# Sequence variants of a minibinder against a Chloroflexota head-tail adaptor protein

The target is a head-tail adaptor protein from a Chloroflexota bacterium.

Target sequence: MADFAVNAGELRTLITFQQPTIVKDPGGAQKETYANVPTNPTVRAKWVNDHGDESVTSDAGKSIQRATVTIRHRSDVLETWQVLKGGEAWKILSVDPVQGRNRWVVLRVERVKGTV

Starting binder sequence: SEEEKKRIKERYTRRIREAAKKSESIEEMQKALNKIYRELKKENPDVARQMTVLFPEIHNEFVARMRAQ

Backbone model:
Amino acid sequence: MADFAVNAGELRTLITFQQPTIVKDPGGAQKETYANVPTNPTVRAKWVNDHGDESVTSDAGKSIQRATVTIRHRSDVLETWQVLKGGEAWKILSVDPVQGRNRWVVLRVERVKGTV
Amino acid sequence: SEEEKKRIKERYTRRIREAAKKSESIEEMQKALNKIYRELKKENPDVARQMTVLFPEIHNEFVARMRAQ
């Protein structure tokens, strides 16, 4: 079996981690929004689209894009966060730390576009 | 039902707080929260969406407590 290995030169994609937060309007109403996470929100990553640049259609007729994202080790990534890439938000499906000499974290991410 | 969603919220809030009491490192807390969130999404996606803000709040409190030690 091949060892899991990522070359630093493969970390070519800039991504930003964001966490959900509550913001109050001046009128007192609360909104859920996303803000950059407080620690090192923007990192380089290896980004591989699971189907190249093609979308997969869900049962609800929505277009789904999925990708596998690899970053250097960090122990704070929550599946409630989202990932910005090129101004587009991707939700996190899983966070998988990879053990070994060079510790990595592999994320599986998804973006859903409506057909409206 | 709204009664079922309230019961689910109470159960998962308790699980999240228990994980914060049991965890001995930031990494252990991360793994526990991600497992709990994954299970919650599977059980009731609407409740999971309603509770997404609680997860970073509890995680941040845990990190602050760990640093104060």

All structures and binding outcomes described here are computational predictions, not experimental measurements.

## Variant 1: Q30A

The edit Q30A, in the binder's second helix, is predicted to boost binding over the starting design. Gln30 lies against target Ser75 and hydrogen-bonds to the backbone of Val77, both in a loop. Ala30 gives up these contacts and meets target Asp76, as does binder Ile26. A small side chain may let the helix settle against the loop in a way that outweighs the lost hydrogen bond. This variant becomes the reference, the best design so far, on which subsequent edits are made and against which they are compared.

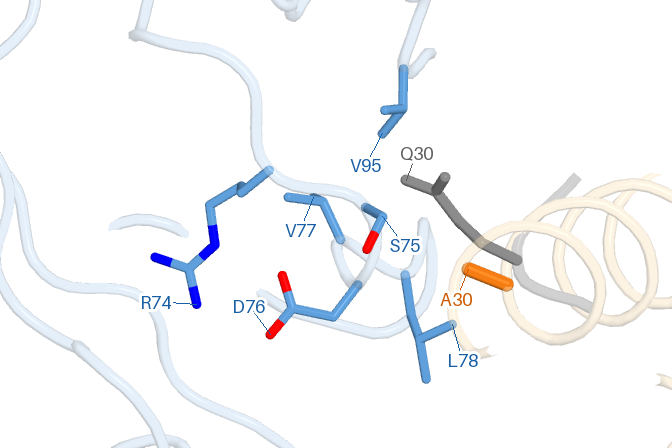
Q30A near target Ser75, Asp76, Val77 and Leu78, with the old side chain in gray, the new one in orange and target residues in blue. The close-ups each come from a single predicted structure, whose polar contacts are dashed; some don't hold up in repeat predictions, and the text doesn't count them.

## Variant 2: E27Y

Introducing E27Y, also in helix 2, is predicted to diminish binding. Binder Glu27 rests against target Ser75, whereas Tyr27 leaves that residue and contacts Pro97. The bulky, rigid ring may be hard to accommodate beside Ser75, and its new partner does not appear to compensate. The reference keeps Glu27.

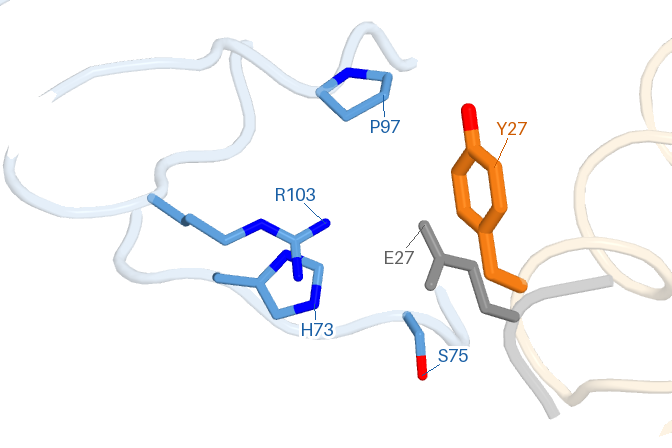
E27Y with target His73, Ser75, Pro97 and Arg103.

## Variant 3: T52K

With T52K, in helix 3, the prediction is a boost in binding. Binder Thr52 only grazes target Pro20 and Thr80. Lys52 makes firm contact with both and adds a hydrogen bond to target Tyr34. The gain plausibly comes from reach, since the long hydrocarbon portion of lysine can cover the surface between the strand bearing Pro20 and the loop bearing Thr80. Lys52 joins Ala30 in the reference.

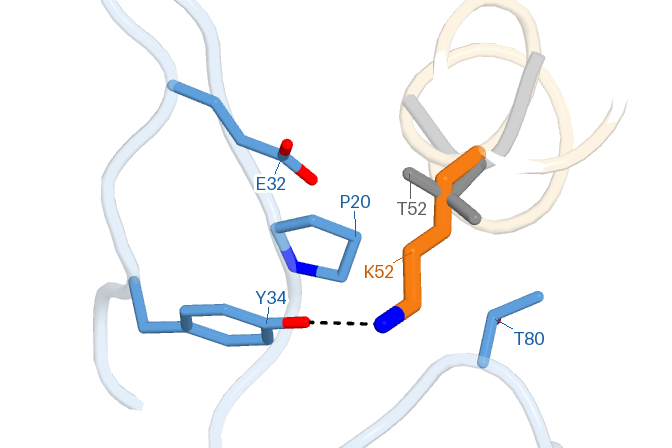
T52K beside target Pro20, Glu32, Tyr34 and Thr80.

## Variant 4: Y37A

Y37A is predicted to diminish binding. From helix 2, binder Tyr37 lies against target Glu79 and Thr80, while Ala37 retains only a faint contact with Thr80. Removing the ring probably leaves this part of the loop poorly covered. A hydrogen bond appears elsewhere, between binder Arg67 and target Thr39, but does not offset the loss. Tyr37 is retained.

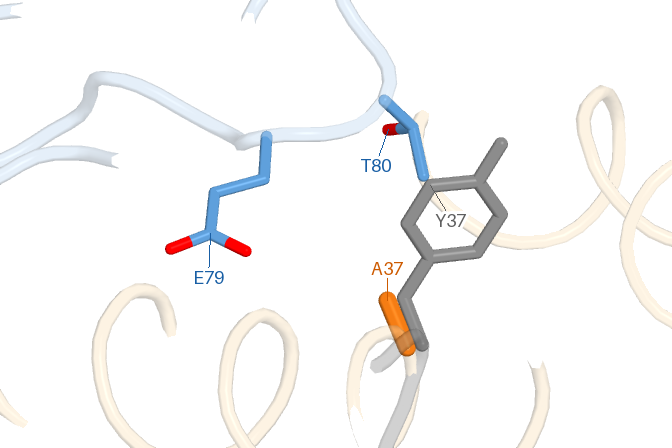
Y37A next to target Glu79 and Thr80.

## Variant 5: L54F

The helix 3 edit L54F leaves predicted binding essentially unchanged. Neither Leu54 nor Phe54 makes a consistent contact with the target, although the neighboring binder residues Val53 and Phe55 both do. Successive side chains of a helix point in different directions, so added hydrophobic surface here probably has no target surface to meet. The reference is unaltered.

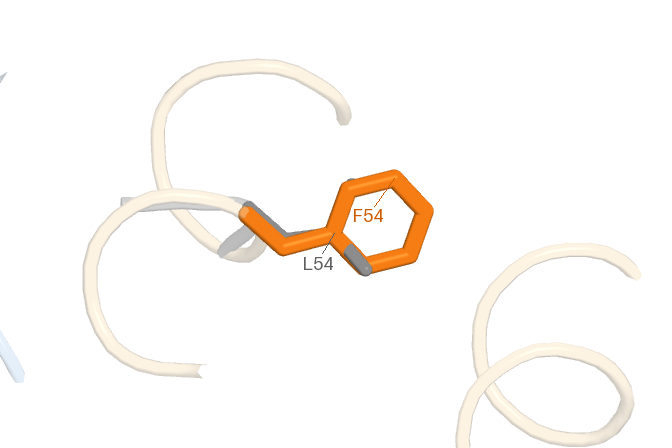
L54F, with no target residue near enough to be drawn.

## Variant 6: R38G

Predicted binding is diminished by R38G, in helix 2. Binder Arg38 lies alongside target Glu79 and forms a salt bridge with it, whereas Gly38 scarcely reaches that residue. The loss of both charge pairing and side-chain contact is the likely cause. Glycine also favors helices poorly, and this edit cannot separate these effects. Arg38 stays in place.

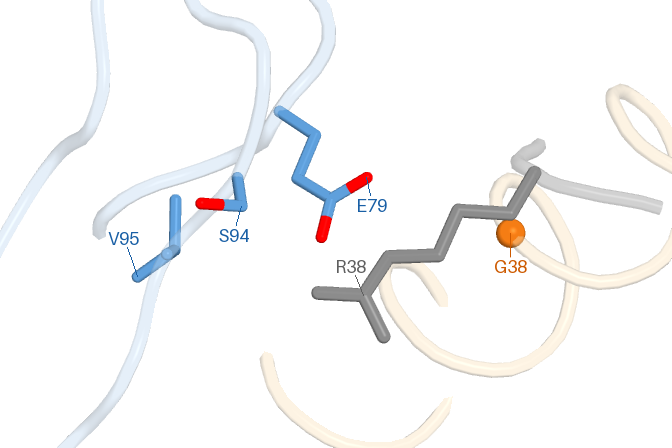
R38G with target Glu79, Ser94 and Val95.

## Variant 7: P56T

Making the edit P56T in helix 3 is predicted to boost binding. Binder Pro56 sits against target Gln19 and Pro20. Thr56 preserves the Gln19 contact and forms a hydrogen bond to the backbone of Pro20. Unlike proline, threonine can donate hydrogen bonds, and its short side chain appears well suited to this strand. Farther along the helix, binder Arg67 comes to rest against target Thr39 and hydrogen-bonds to it, which may also contribute. The reference now carries Ala30, Lys52 and Thr56.

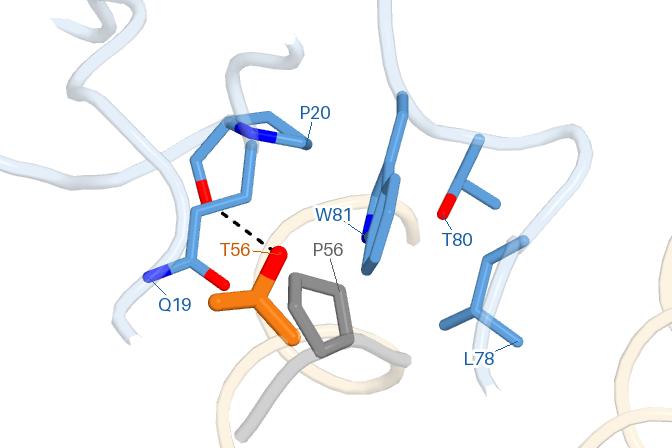
P56T among target Gln19, Pro20, Leu78, Thr80 and Trp81.

## Variant 8: A30S

A30S has little effect on predicted binding. The contact between binder Ala30 and target Asp76 gives way to a hydrogen bond from Ser30 to the backbone of Ser75. Nearby, binder Ile26 gains a contact with Ser75 as Glu27 loses its own. These exchanges appear to balance, suggesting that a small, uncharged side chain suits this position with or without a hydroxyl group. Ala30 remains in the reference.

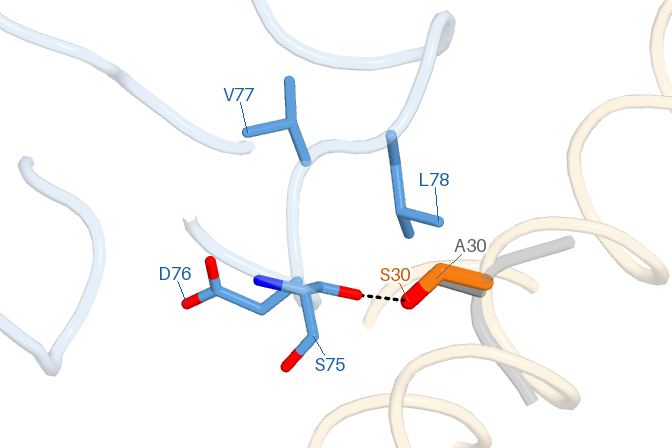
A30S beside target Ser75, Asp76, Val77 and Leu78.

## Variant 9: N34D

The helix 2 edit N34D is predicted to diminish binding. Binder Asn34 hydrogen-bonds to the backbone of target Val77 and Glu79 and lies against Leu78 and Glu79. Asp34 keeps most of this arrangement, but loses the bond to Val77 and brings a negative charge close to Glu79. Because the side chains are nearly identical in shape, the likely causes are chemical: aspartate lacks the amide that can donate to a backbone carbonyl, and like charges repel. Added contacts of binder Ile26 with target Ser75, and of binder Thr56 with target Pro20, do not make up the difference. The edit is discarded.

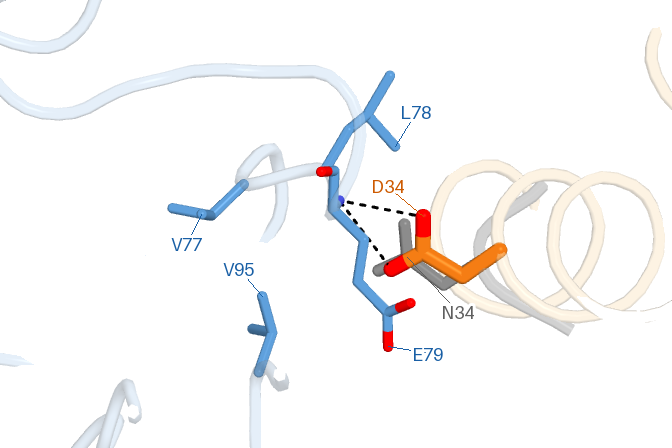
N34D with target Val77, Leu78, Glu79 and Val95.

## Variant 10: T56S

Under T56S, predicted binding stays about level. Like Thr56, binder Ser56 touches target Gln19 and hydrogen-bonds to the backbone of Pro20. The methyl group of threonine therefore seems dispensable, and the useful feature is probably the hydroxyl on a short side chain that the two residues share. The reference keeps Thr56.

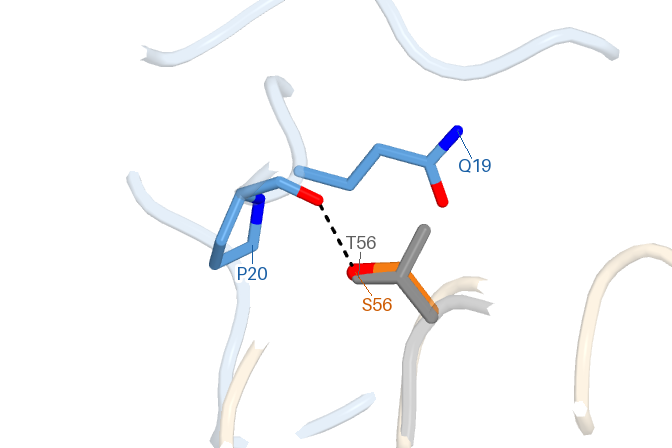
T56S next to target Gln19 and Pro20.

## Variant 11: T56E

For T56E, the model predicts diminished binding. Binder Glu56 contacts target Gln19 and Pro20 and forms hydrogen bonds to Thr80 and Trp81, but lacks the bond that Thr56 makes to the Pro20 backbone. Elsewhere on helix 3, Asn60 loses its hydrogen bond to target Gln19, and Arg67 no longer rests against target Thr39. The longer, charged side chain may disturb the seating of the helix, costing more than its new hydrogen bonds return. Glu56 is not carried forward.

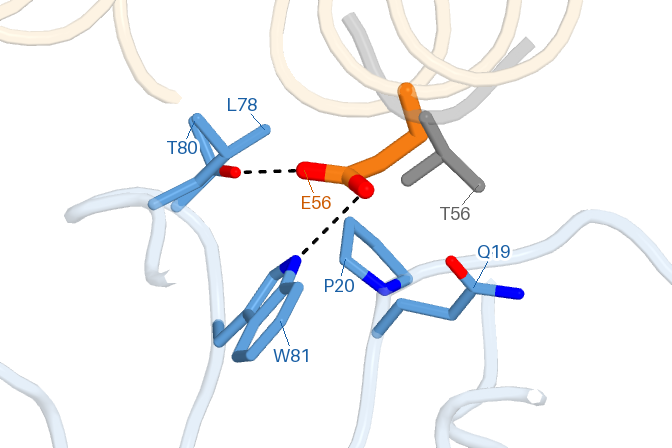
T56E among target Gln19, Pro20, Leu78, Thr80 and Trp81.

## Variant 12: E27L

E27L produces no appreciable change in predicted binding. In the current reference, binder Glu27 touches target Ser75 and forms a salt bridge with Arg103. Leu27 keeps the Ser75 contact without the salt bridge, and binder Ile26 also comes against Ser75. The charge pair either contributes little or is balanced by this added contact. The result suggests that loss of charge alone does not explain the outcome with tyrosine. Glu27 is retained.

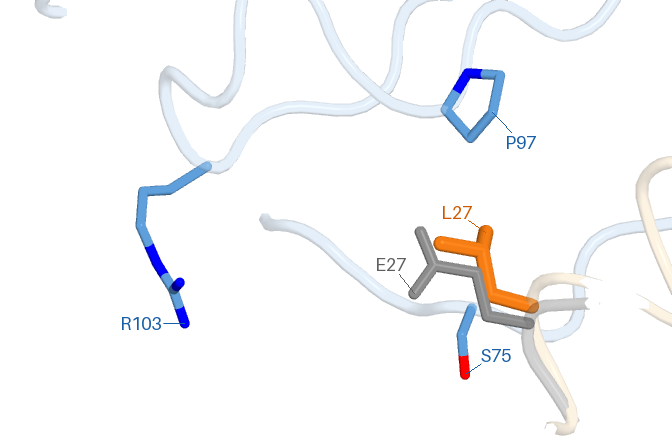
E27L with target Ser75, Pro97 and Arg103.

## Variant 13: N60Q

Predicted binding is about the same after N60Q, in helix 3. Binder Asn60 hydrogen-bonds to target Gln19. Gln60, longer by a methylene group, keeps that bond and also lies against Gln19 and Pro38. At the same time, binder His59 loses its close fit with target Asp76, as does binder Arg67 with target Thr39. The local gain may be canceled by these losses along the helix. The reference is unchanged.

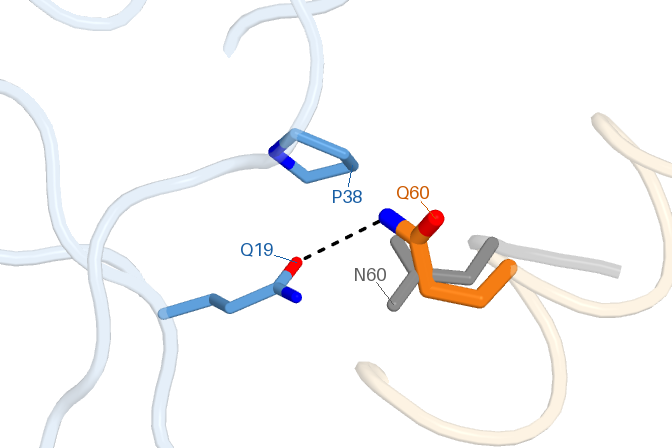
N60Q beside target Gln19 and Pro38.

## Variant 14: E27M

The edit E27M is predicted neither to boost nor to diminish binding appreciably. Binder Met27 behaves much like leucine: it stays against target Ser75 and gives up the Glu27 salt bridge to Arg103, while binder Ile26 gains contact with Ser75. The tolerated residues at position 27 are all nonaromatic and all touch Ser75, so fit appears to matter more than charge. The reference again keeps Glu27.

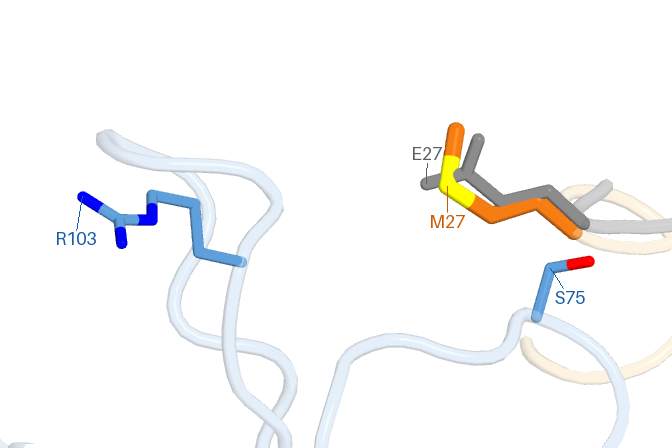
E27M near target Ser75 and Arg103.

## Variant 15: A30D

A30D is predicted to diminish binding sharply. Binder Ala30 contacts target Asp76, whereas Asp30 contacts Leu78 instead. The disruption spreads, with binder Ile26 and His59 losing their fit against Asp76 and binder Leu33 parting from Leu78. A new salt bridge between binder Lys41 and target Glu79 does not compensate. A carboxylate is probably costly to bury beside acidic Asp76 and the loop's backbone carbonyls, and may push the binder off this part of the site. Ala30 is kept.

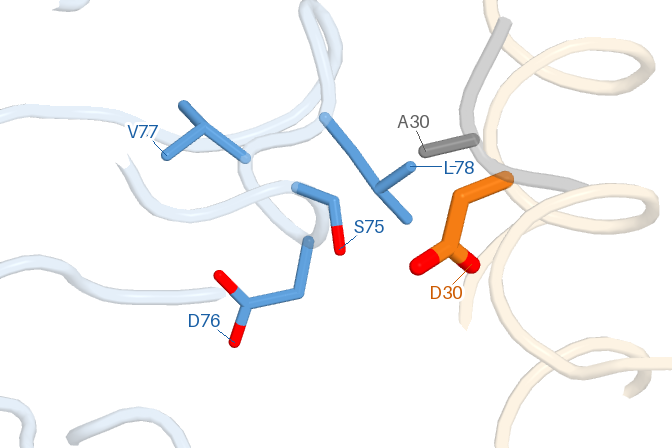
A30D with target Ser75, Asp76, Val77 and Leu78.

## Variant 16: K52L

With K52L, predicted binding holds roughly steady. Binder Leu52 covers target Pro20 and Thr80 as Lys52 does, but cannot hydrogen-bond to Tyr34. Binder Arg67 also loses its close fit with target Thr39. That these losses are tolerated supports the inference that the benefit at position 52 comes mainly from hydrocarbon contact, with neither the positive charge nor the hydrogen bond required. Lys52 remains in the reference.

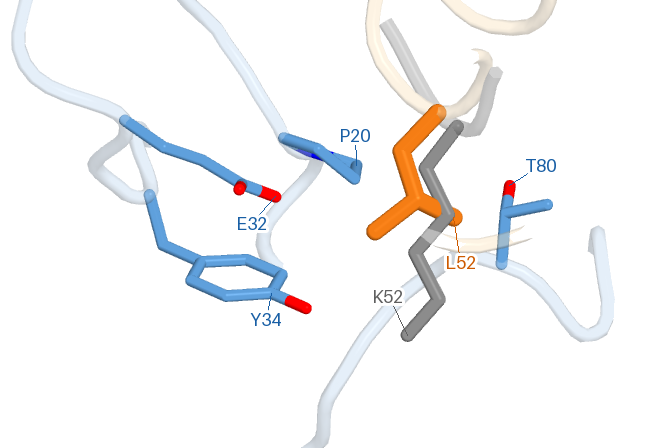
K52L beside target Pro20, Glu32, Tyr34 and Thr80.

## Variant 17: N60E

N60E makes little difference to predicted binding. Binder Glu60 preserves the hydrogen bond that Asn60 makes to target Gln19, although binder His59 and Arg67 no longer fit closely against target Asp76 and Thr39, respectively. The Gln19 amide can pair with either an amide or a carboxylate, which may explain why a negative charge is accepted here. The reference keeps Asn60.

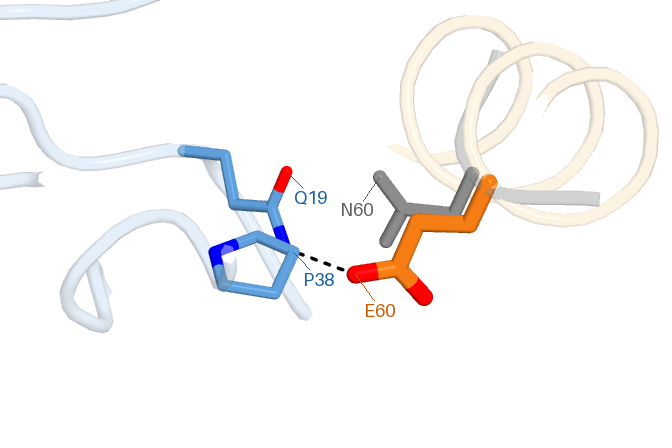
N60E next to target Gln19 and Pro38.

## Final design

The best design overall is variant 7, which combines Q30A, T52K and P56T. Its predicted binding is far stronger than that of the starting design, and its interface is modeled with confidence.

Final binder sequence: SEEEKKRIKERYTRRIREAAKKSESIEEMAKALNKIYRELKKENPDVARQMKVLFTEIHNEFVARMRAQ

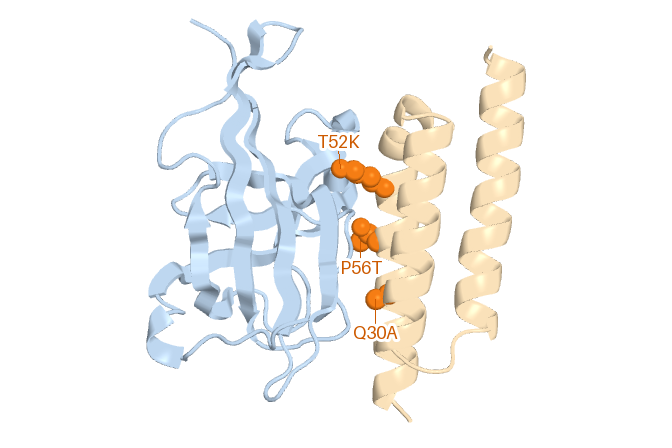
The final complex, with the target in pale blue, the binder in pale orange and the side chains that differ from the start as orange spheres.

## What the predictions favor for this target

The predictions favor a binder whose helix 2 follows the target loop from Ser75 to Thr80. Binder position 30 is best kept small and uncharged, as alanine or serine. Asn34 offers an amide to the loop backbone, Tyr37 covers Glu79 and Thr80 with its ring, and Arg38 pairs with Glu79. Position 27 accepts glutamate, leucine or methionine against target Ser75.

On helix 3, the favored residues are a side chain with enough hydrocarbon reach at position 52, such as lysine or leucine, to meet target Pro20 and Thr80, and threonine or serine at position 56 to hydrogen-bond to the Pro20 backbone. Position 60 accepts asparagine, glutamine or glutamate as a partner for target Gln19. Binder Ile26, Leu33, Val53, Phe55, His59 and Arg67 also contact the target, but their preferences remain untested.

The predictions disfavor aspartate facing the acidic loop, at position 34 and especially at position 30. They also argue against glutamate or proline at 56, tyrosine at 27, and stripping back the side chains at 37 or 38. Enlarging position 54, which has no steady contact with the target, brings no predicted gain.